Scientist: The target is a stress-response A/B barrel domain-containing protein from Aspergillaceae.

Target sequence: MQVTHIVLLQFNPDVTPMERQNIANKIKALREECLWPETSKPYIVSIKGGADVSVEGLQNGISHAFVFVFENIEHRDYFVKSDPAHLLLLQGVKSSLAKVQVVDFVDGEVA

Starting nanobody, numbered sequentially along the chain: QVQLVESGGGLVQAGGSLRLSCAASGSLNSDTVMGWYRQAPGKQRELVAVILRDGAARYADSVEGRSTISSDNAKNTVYLQLSSLKPEDTAVYYCNANLKPWDVLNDEYDYWGQGTQVTVSS

Predicted structure:
């Protein structure tokens, strides 16, 4: 069953719009750079993301969202815990982030 | 507790090479990611390379093709081979071990060495 992985983040105030765009580009590039060990092929189904454009005023400081889709839990677990491209990106960008929230779900699994 | 000791820094001419070593002591786990960072004067610390316990590795764009990270798990030691060095590579190089790398904003899982200076003359 596919897993949807939602990452909500807030950049530190000193991170410029140019730097924000560069980081967003690196996050989206993970779709091509994250490779499955046995096949050496991309395994992330899709990555979508951008700046918040909500109108409710309920973002609580979150400025950007990125949504990843994985084919299964095994792929999501590898991405989070083991994937070198992902882990390199995290280690390089964490100093630019004021807030990170993560929520994962399988569509239709509510209870 | 994890302690990290870097060695191998020094002064080198542009175009030259250095091999940095980081010896770890204490308890590492199977989730541990080790890596090298660098900090030039007046700049923020930046990632250079990361290596997993199984040997998988990735590099920052600034050193891609000019560096190799490797490990000797029997000695709990990680190496960074730098080649084709440029004056902009001048920095203090730090070894890092992160025992829970997905816990992004939590510093309690990070361990750092004291650093080794690399100076590249033009």
């Amino acid at each position: 069953m596919q897993v949807t992985h939602i990452v909500l983040l807030q950049f530190n105030p000193d991170v410029t719009p140019m730097e924000r765009q560069n980081i967003a580009n690196k996050i989206k590039a993970l779709r091509e750079e994250c490779l499955w060990p046995e096949t050496s092929k991309p395994y992330i189904v899709s990555i979508k993301g951008g700046a918040d454009v909500s109108v409710e005023g309920l973002q609580n400081g979150i400025s950007h969202a990125f949504v990843f889709v994985f084919e299964n839990i095994e792929h999501r677990d590898y991405f989070v815990k083991s994937d070198p491209a992902h882990l390199l990106l995290l280690q390089g960008v964490k100093s630019s982030l004021a807030k990170v929230q993560v929520v994962d779900f399988v569509d239709g699994e509510v209870a | 507790q994890v302690q990290l000791v870097e060695s191998g820094g020094g002064l080198v001419q542009a175009g030259g090479s250095l091999r940095l070593s980081c010896a770890a002591s204490g308890s590492l786990n199977s989730d541990t990611v080790m890596g090298w960072y660098r900090q030039a004067p007046g700049k923020q610390r930046e990632l250079v390379a990361v290596i997993l316990r199984d040997g998988a590795a990735r590099y920052a764009d600034s050193v891609e093709g000019r560096s190799t990270i490797s490990s000797d798990n029997a000695k709990n030691t990680v190496y960074l081979q730098l080649s084709s060095l440029k004056p902009e590579d001048t920095a203090v190089y730090y070894c890092n071990a992160n025992l829970k790398p997905w816990d992004v904003l939590n510093d309690e899982y990070d361990y750092w060495g004291q650093g080794t200076q690399v100076t590249v003359s033009s």

Every effect on binding here is a structure model's informed guess, with neither structures nor outcomes measured.

What does R58L+P101F+L105V do in the first trial?

Colleague: Computed binding goes down sharply. Originally, binder R58 in CDR2 rests against target L88, while in CDR3, P101 meets target L87 and L105 covers target L97, K99 and V100. The variant cannot be placed reliably, so no single substitution can be blamed. The starting design remains the baseline.

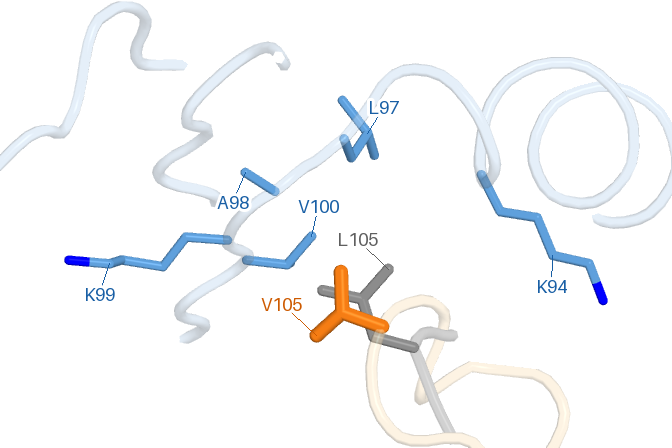
L105V near target K94 and L97 to V100, with the old side chain gray, the new one orange and target residues blue. Throughout, dashed lines are the polar contacts of just the one model drawn; the text counts only contacts that most of the models share.

Scientist: How about A57I+R58W+W102V?

Colleague: That is expected to hurt badly. Binder position 57 makes no lasting contact either way, and W58 still lies against target L88. In CDR3, however, W102 covers target V80 and K81, whereas valine only grazes V80. Losing that broad ring may matter, though it is not isolated here.

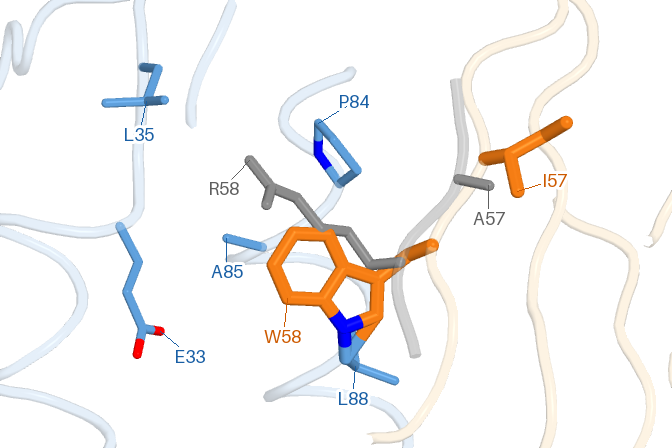
R58W and A57I, with target E33, L35, P84, A85 and L88.

Scientist: And R58Y+L105D+D110Y?

Colleague: Computed binding goes far down. Binder Y58 spreads over target P84, A85 and L88, but D105 gives up most of leucine's packing. Y110, in CDR3, trades a salt bridge with target K94 for packing there and a hydrogen bond to target Q91. Binder D107 pairs with K94 instead, yet the new contacts apparently cannot cover the losses.

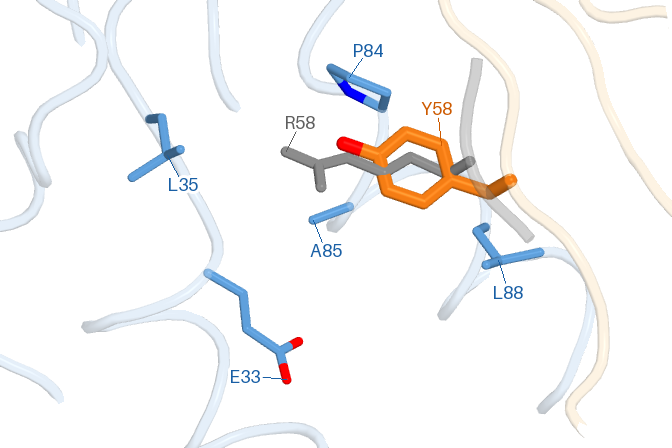
R58Y beside target E33, L35, P84, A85 and L88.

Scientist: What happens with V104E alone?

Colleague: It is expected to hurt a great deal. Binder V104, in CDR3, sits against target L90 and K94, and glutamate leaves no trustworthy pose. Despite the nearby lysine, the likely problem is pressing a charge against leucine.

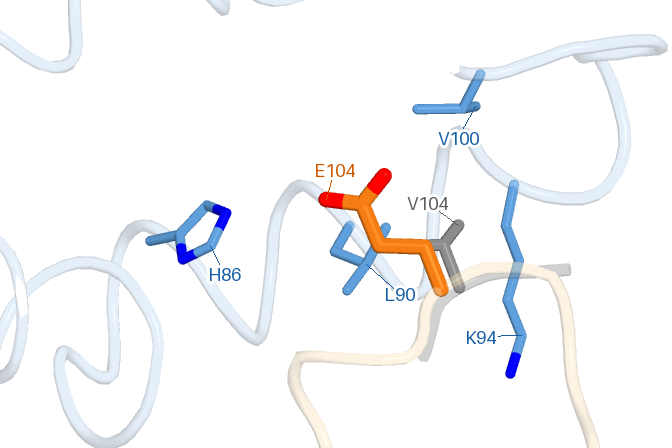
V104E among target H86, L90, K94 and V100.

Scientist: What about N98D+V104I+L105N, all in CDR3?

Colleague: Computed binding goes down. Binder N98 only skims target Q91 and K94, while aspartate forms a hydrogen bond and a salt bridge with them, respectively. I104 keeps target L90 and exchanges K94 for V100. N105 hydrogen-bonds to the backbone of target V100 but loses leucine's packing, which may outweigh the polar gains.

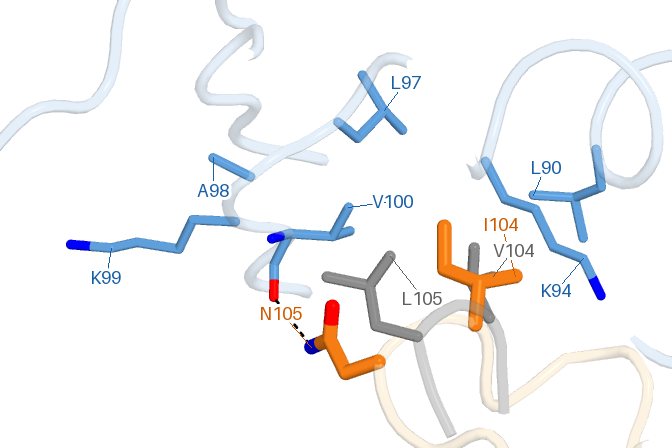
V104I and L105N, with target L90, K94 and L97 to V100.

Scientist: How does L52N+N98K+W102D fare?

Colleague: The combination is expected to hurt. In CDR2, binder 52 leaves target P84 and hydrogen-bonds to target Y78 and the S82 backbone. K98 bonds to target Q91 but brings its positive charge near target K94. D102 still meets target V80 and K81, with a much smaller side chain. Repulsion and the missing ring are both plausible costs.

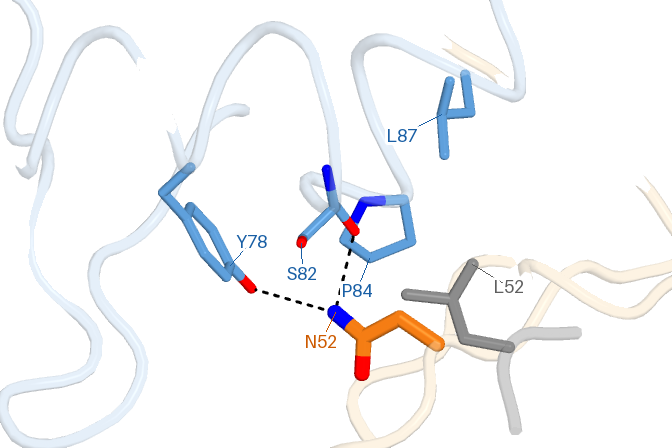
L52N with target Y78, S82, P84 and L87.

Scientist: And L52N by itself?

Colleague: Computed binding goes up, making this the baseline. That points to N98K, W102D or both as the previous trial's trouble. Asparagine only brushes target P84 and L88, but other binder residues gain contacts: A56 with target P84, and framework L47 and Q44 with target G92 and D14, respectively. Binder R58 now also forms a salt bridge with target E33. The benefit may come from how the whole nanobody settles.

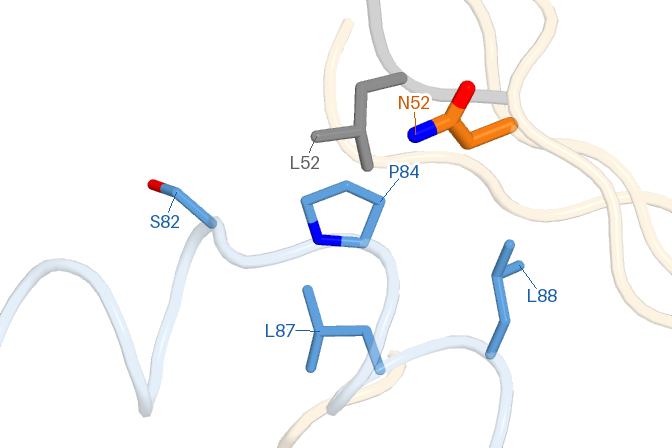
L52N beside target S82, P84, L87 and L88.

Scientist: What does D110N do on that baseline?

Colleague: It is expected to hurt. Binder D110 loses its salt bridge to target K94, and asparagine hardly reaches K94 or Q91. Since the two side chains are similar in size, the negative charge seems to be what counts.

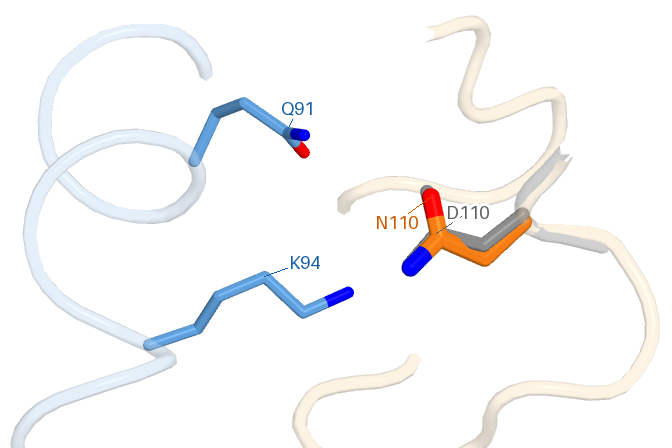
D110N with target Q91 and K94.

Scientist: And R58K?

Colleague: Computed binding goes down, even with the charge retained. Binder R58 pairs with target E33 and lies along target L88 and L89. Lysine rests on target P84, A85 and L88 without the salt bridge, and the pose shifts. Arginine's longer reach and broad charged tip probably suit E33 better.

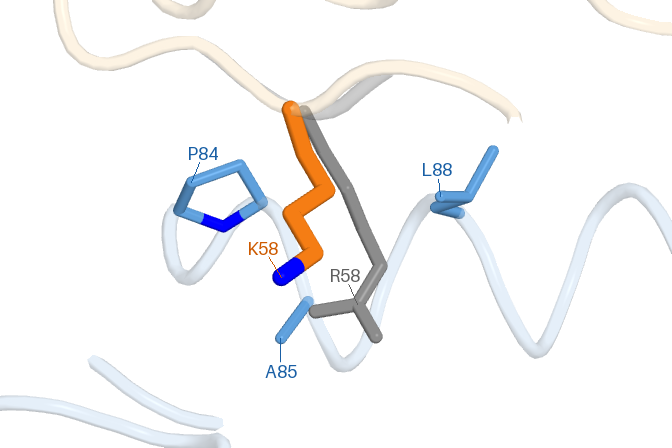
R58K near target P84, A85 and L88, with the old binder laid onto the new pose.

Scientist: What comes of D110F?

Colleague: Computed binding goes down steeply. The ring makes only glancing contact with target K94 and cannot replace the salt bridge. The binder also shifts, losing Q44's bond to target D14 and L47's contact with target G92. As with asparagine, removing the acid appears costly.

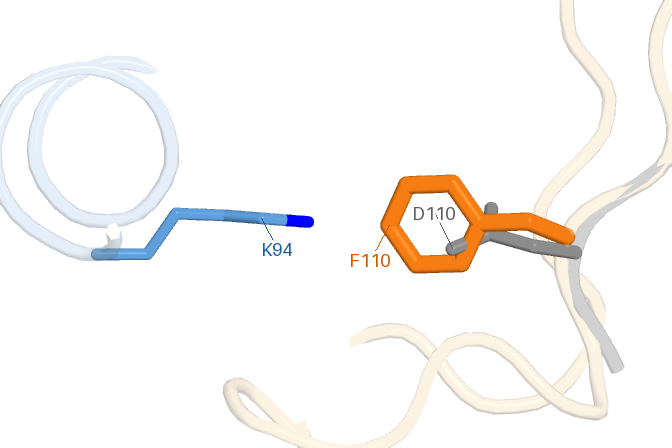
D110F and target K94, with the old binder laid onto the new pose.

Scientist: What about Y109N, in CDR3?

Colleague: That is expected to help, and it joins L52N in the baseline. Neither tyrosine nor asparagine holds a lasting contact with the target, so the contacts do not explain the gain.

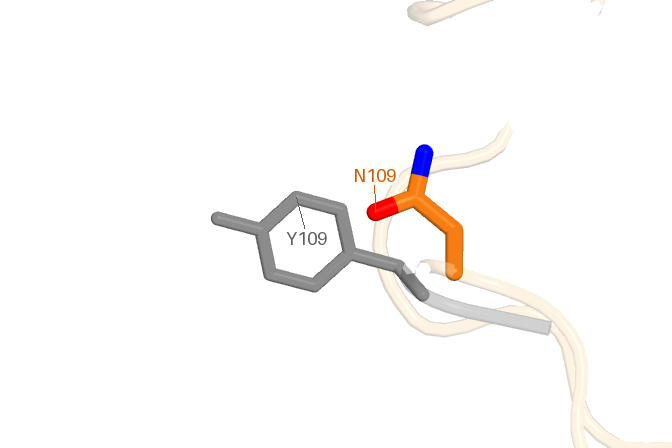
Y109N, with no target residue close enough to be drawn.

Scientist: How does R58L do on its own?

Colleague: Computed binding goes down by a large margin. Leucine keeps target L88 but loses L89 and the salt bridge to E33, while binder L47 slips off target Q91. Alongside the lysine result, this suggests that position 58 needs both packing and a well-placed charge.

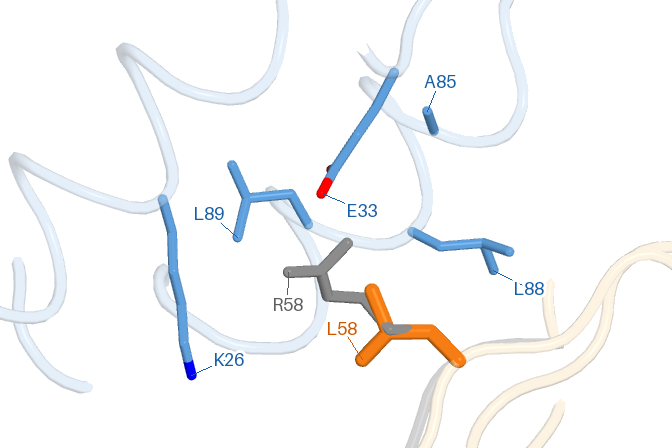
R58L with target K26, E33, A85, L88 and L89.

Scientist: And Y59L, in CDR2?

Colleague: It is expected to hurt. The tyrosine has no stable target contact, and leucine merely grazes target L88. Elsewhere, binder V33 in CDR1 moves from target L88 and Q91 to L87, and binder Q44 loses target D14. Other contacts form, so the cause is unclear.

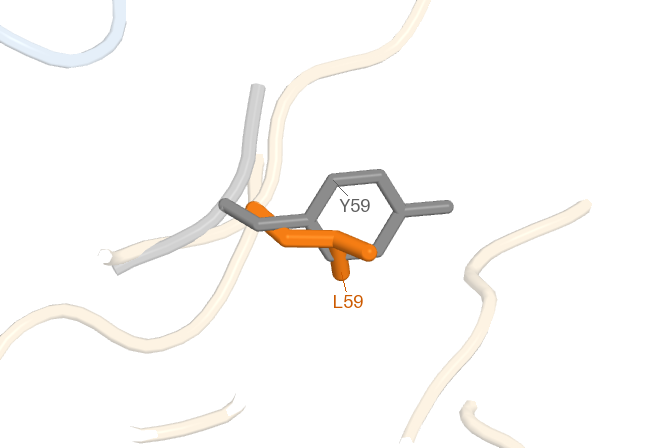
Y59L, with the old binder laid onto the new pose and no target residue near enough to be drawn.

Scientist: What does A57L do?

Colleague: Computed binding stays about level, and the baseline keeps alanine. Both residues sit at the fringe of target L88, so the extra hydrophobic bulk seems to find little to cover.

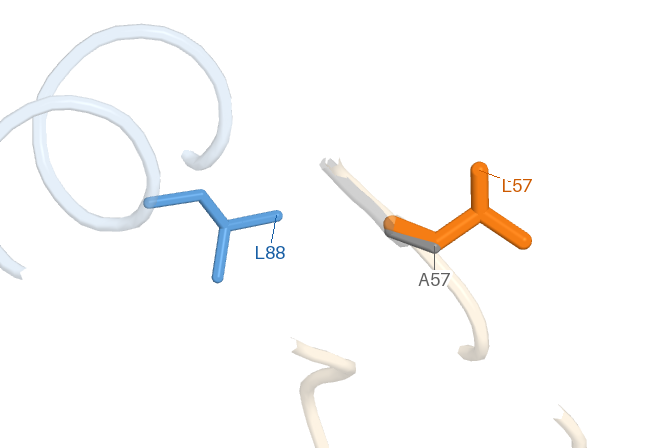
A57L beside target L88.

Scientist: How about A56G+Y59L+P101T?

Colleague: Computed binding goes up, and all three enter the baseline. Binder G56 largely lets go of target P84, L59 skims target L88, and T101 lies against target L87 as proline did. Binder V33 and V50 also gain contact with L87. Because Y59L alone is expected to hurt, the gain presumably depends on A56G, P101T or their interplay with it. Adding glycine and removing proline might let the loops settle differently.

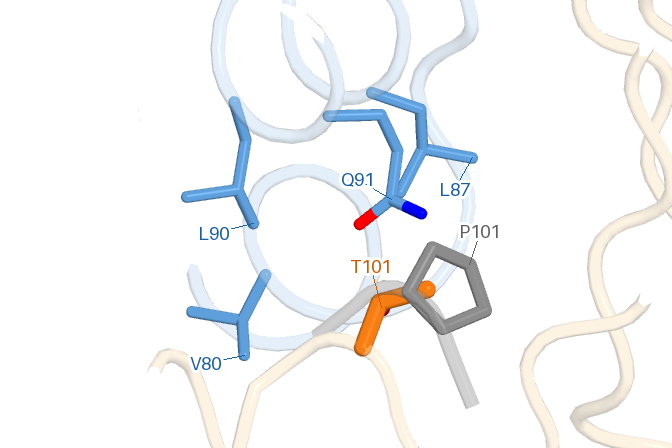
P101T with target V80, L87, L90 and Q91.

Scientist: And W102D on that baseline?

Colleague: It is expected to hurt severely. Aspartate still touches target V80 and K81 but forms no salt bridge with the lysine, while binder V50 loses target L87 and binder L105 loses target L97. Tryptophan's broad face probably covers the valine and lysine's carbon chain in a way a small acid cannot.

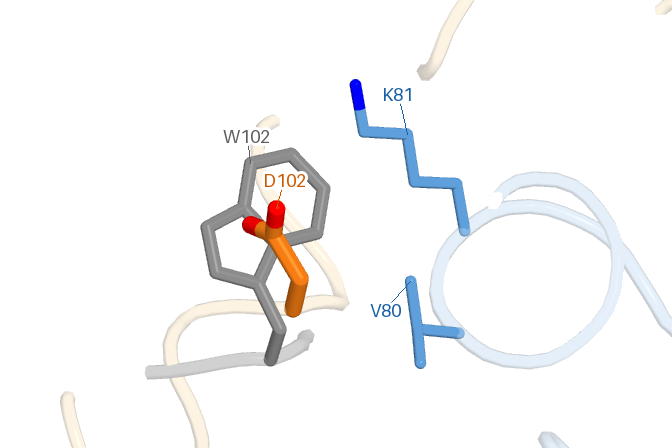
W102D against target V80 and K81.

Scientist: Which design comes out best overall?

Colleague: The one carrying L52N+A56G+Y59L+P101T+Y109N. Its computed binding is far above the start's, and its interface is predicted with confidence.

Final sequence: QVQLVESGGGLVQAGGSLRLSCAASGSLNSDTVMGWYRQAPGKQRELVAVINRDGGARLADSVEGRSTISSDNAKNTVYLQLSSLKPEDTAVYYCNANLKTWDVLNDENDYWGQGTQVTVSS

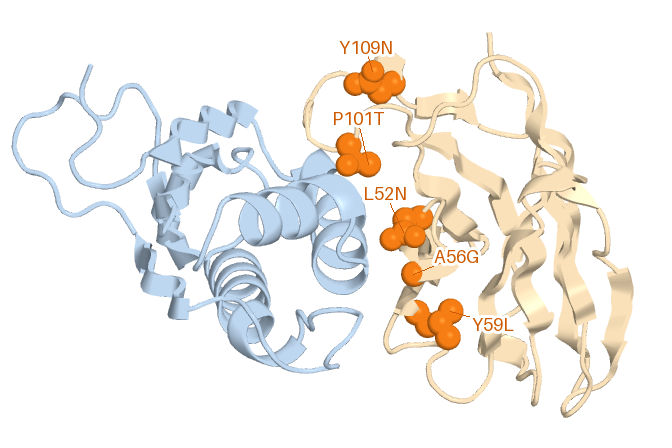
The whole final complex, with the target pale blue, the binder pale orange and side chains that differ from the start as orange spheres.

Scientist: So what does this target want from a binder?

Colleague: The predictions favor nonpolar coverage of a helical face, supported by two salt bridges. Binder V33, L47, V50 and T101 gather around target L87 and L88, while N52 hydrogen-bonds to the backbone of target S82. In CDR3, the favored side chains are a large aromatic at 102 for target V80 and K81, a compact hydrophobe at 104 for target L90 and V100, and leucine at 105 for target L97, K99 and V100. Support for that leucine comes only from combined substitutions.

For the salt bridges, the predictions favor binder arginine at 58 facing target E33, and aspartate at 110 facing target K94. They argue against acids at binder 102 or 104, removing the charge at 110, and replacing R58, even with lysine. Extra polar contacts do not reliably make up for lost packing, and a substitution disfavored alone, like Y59L, can still belong to a favored combination.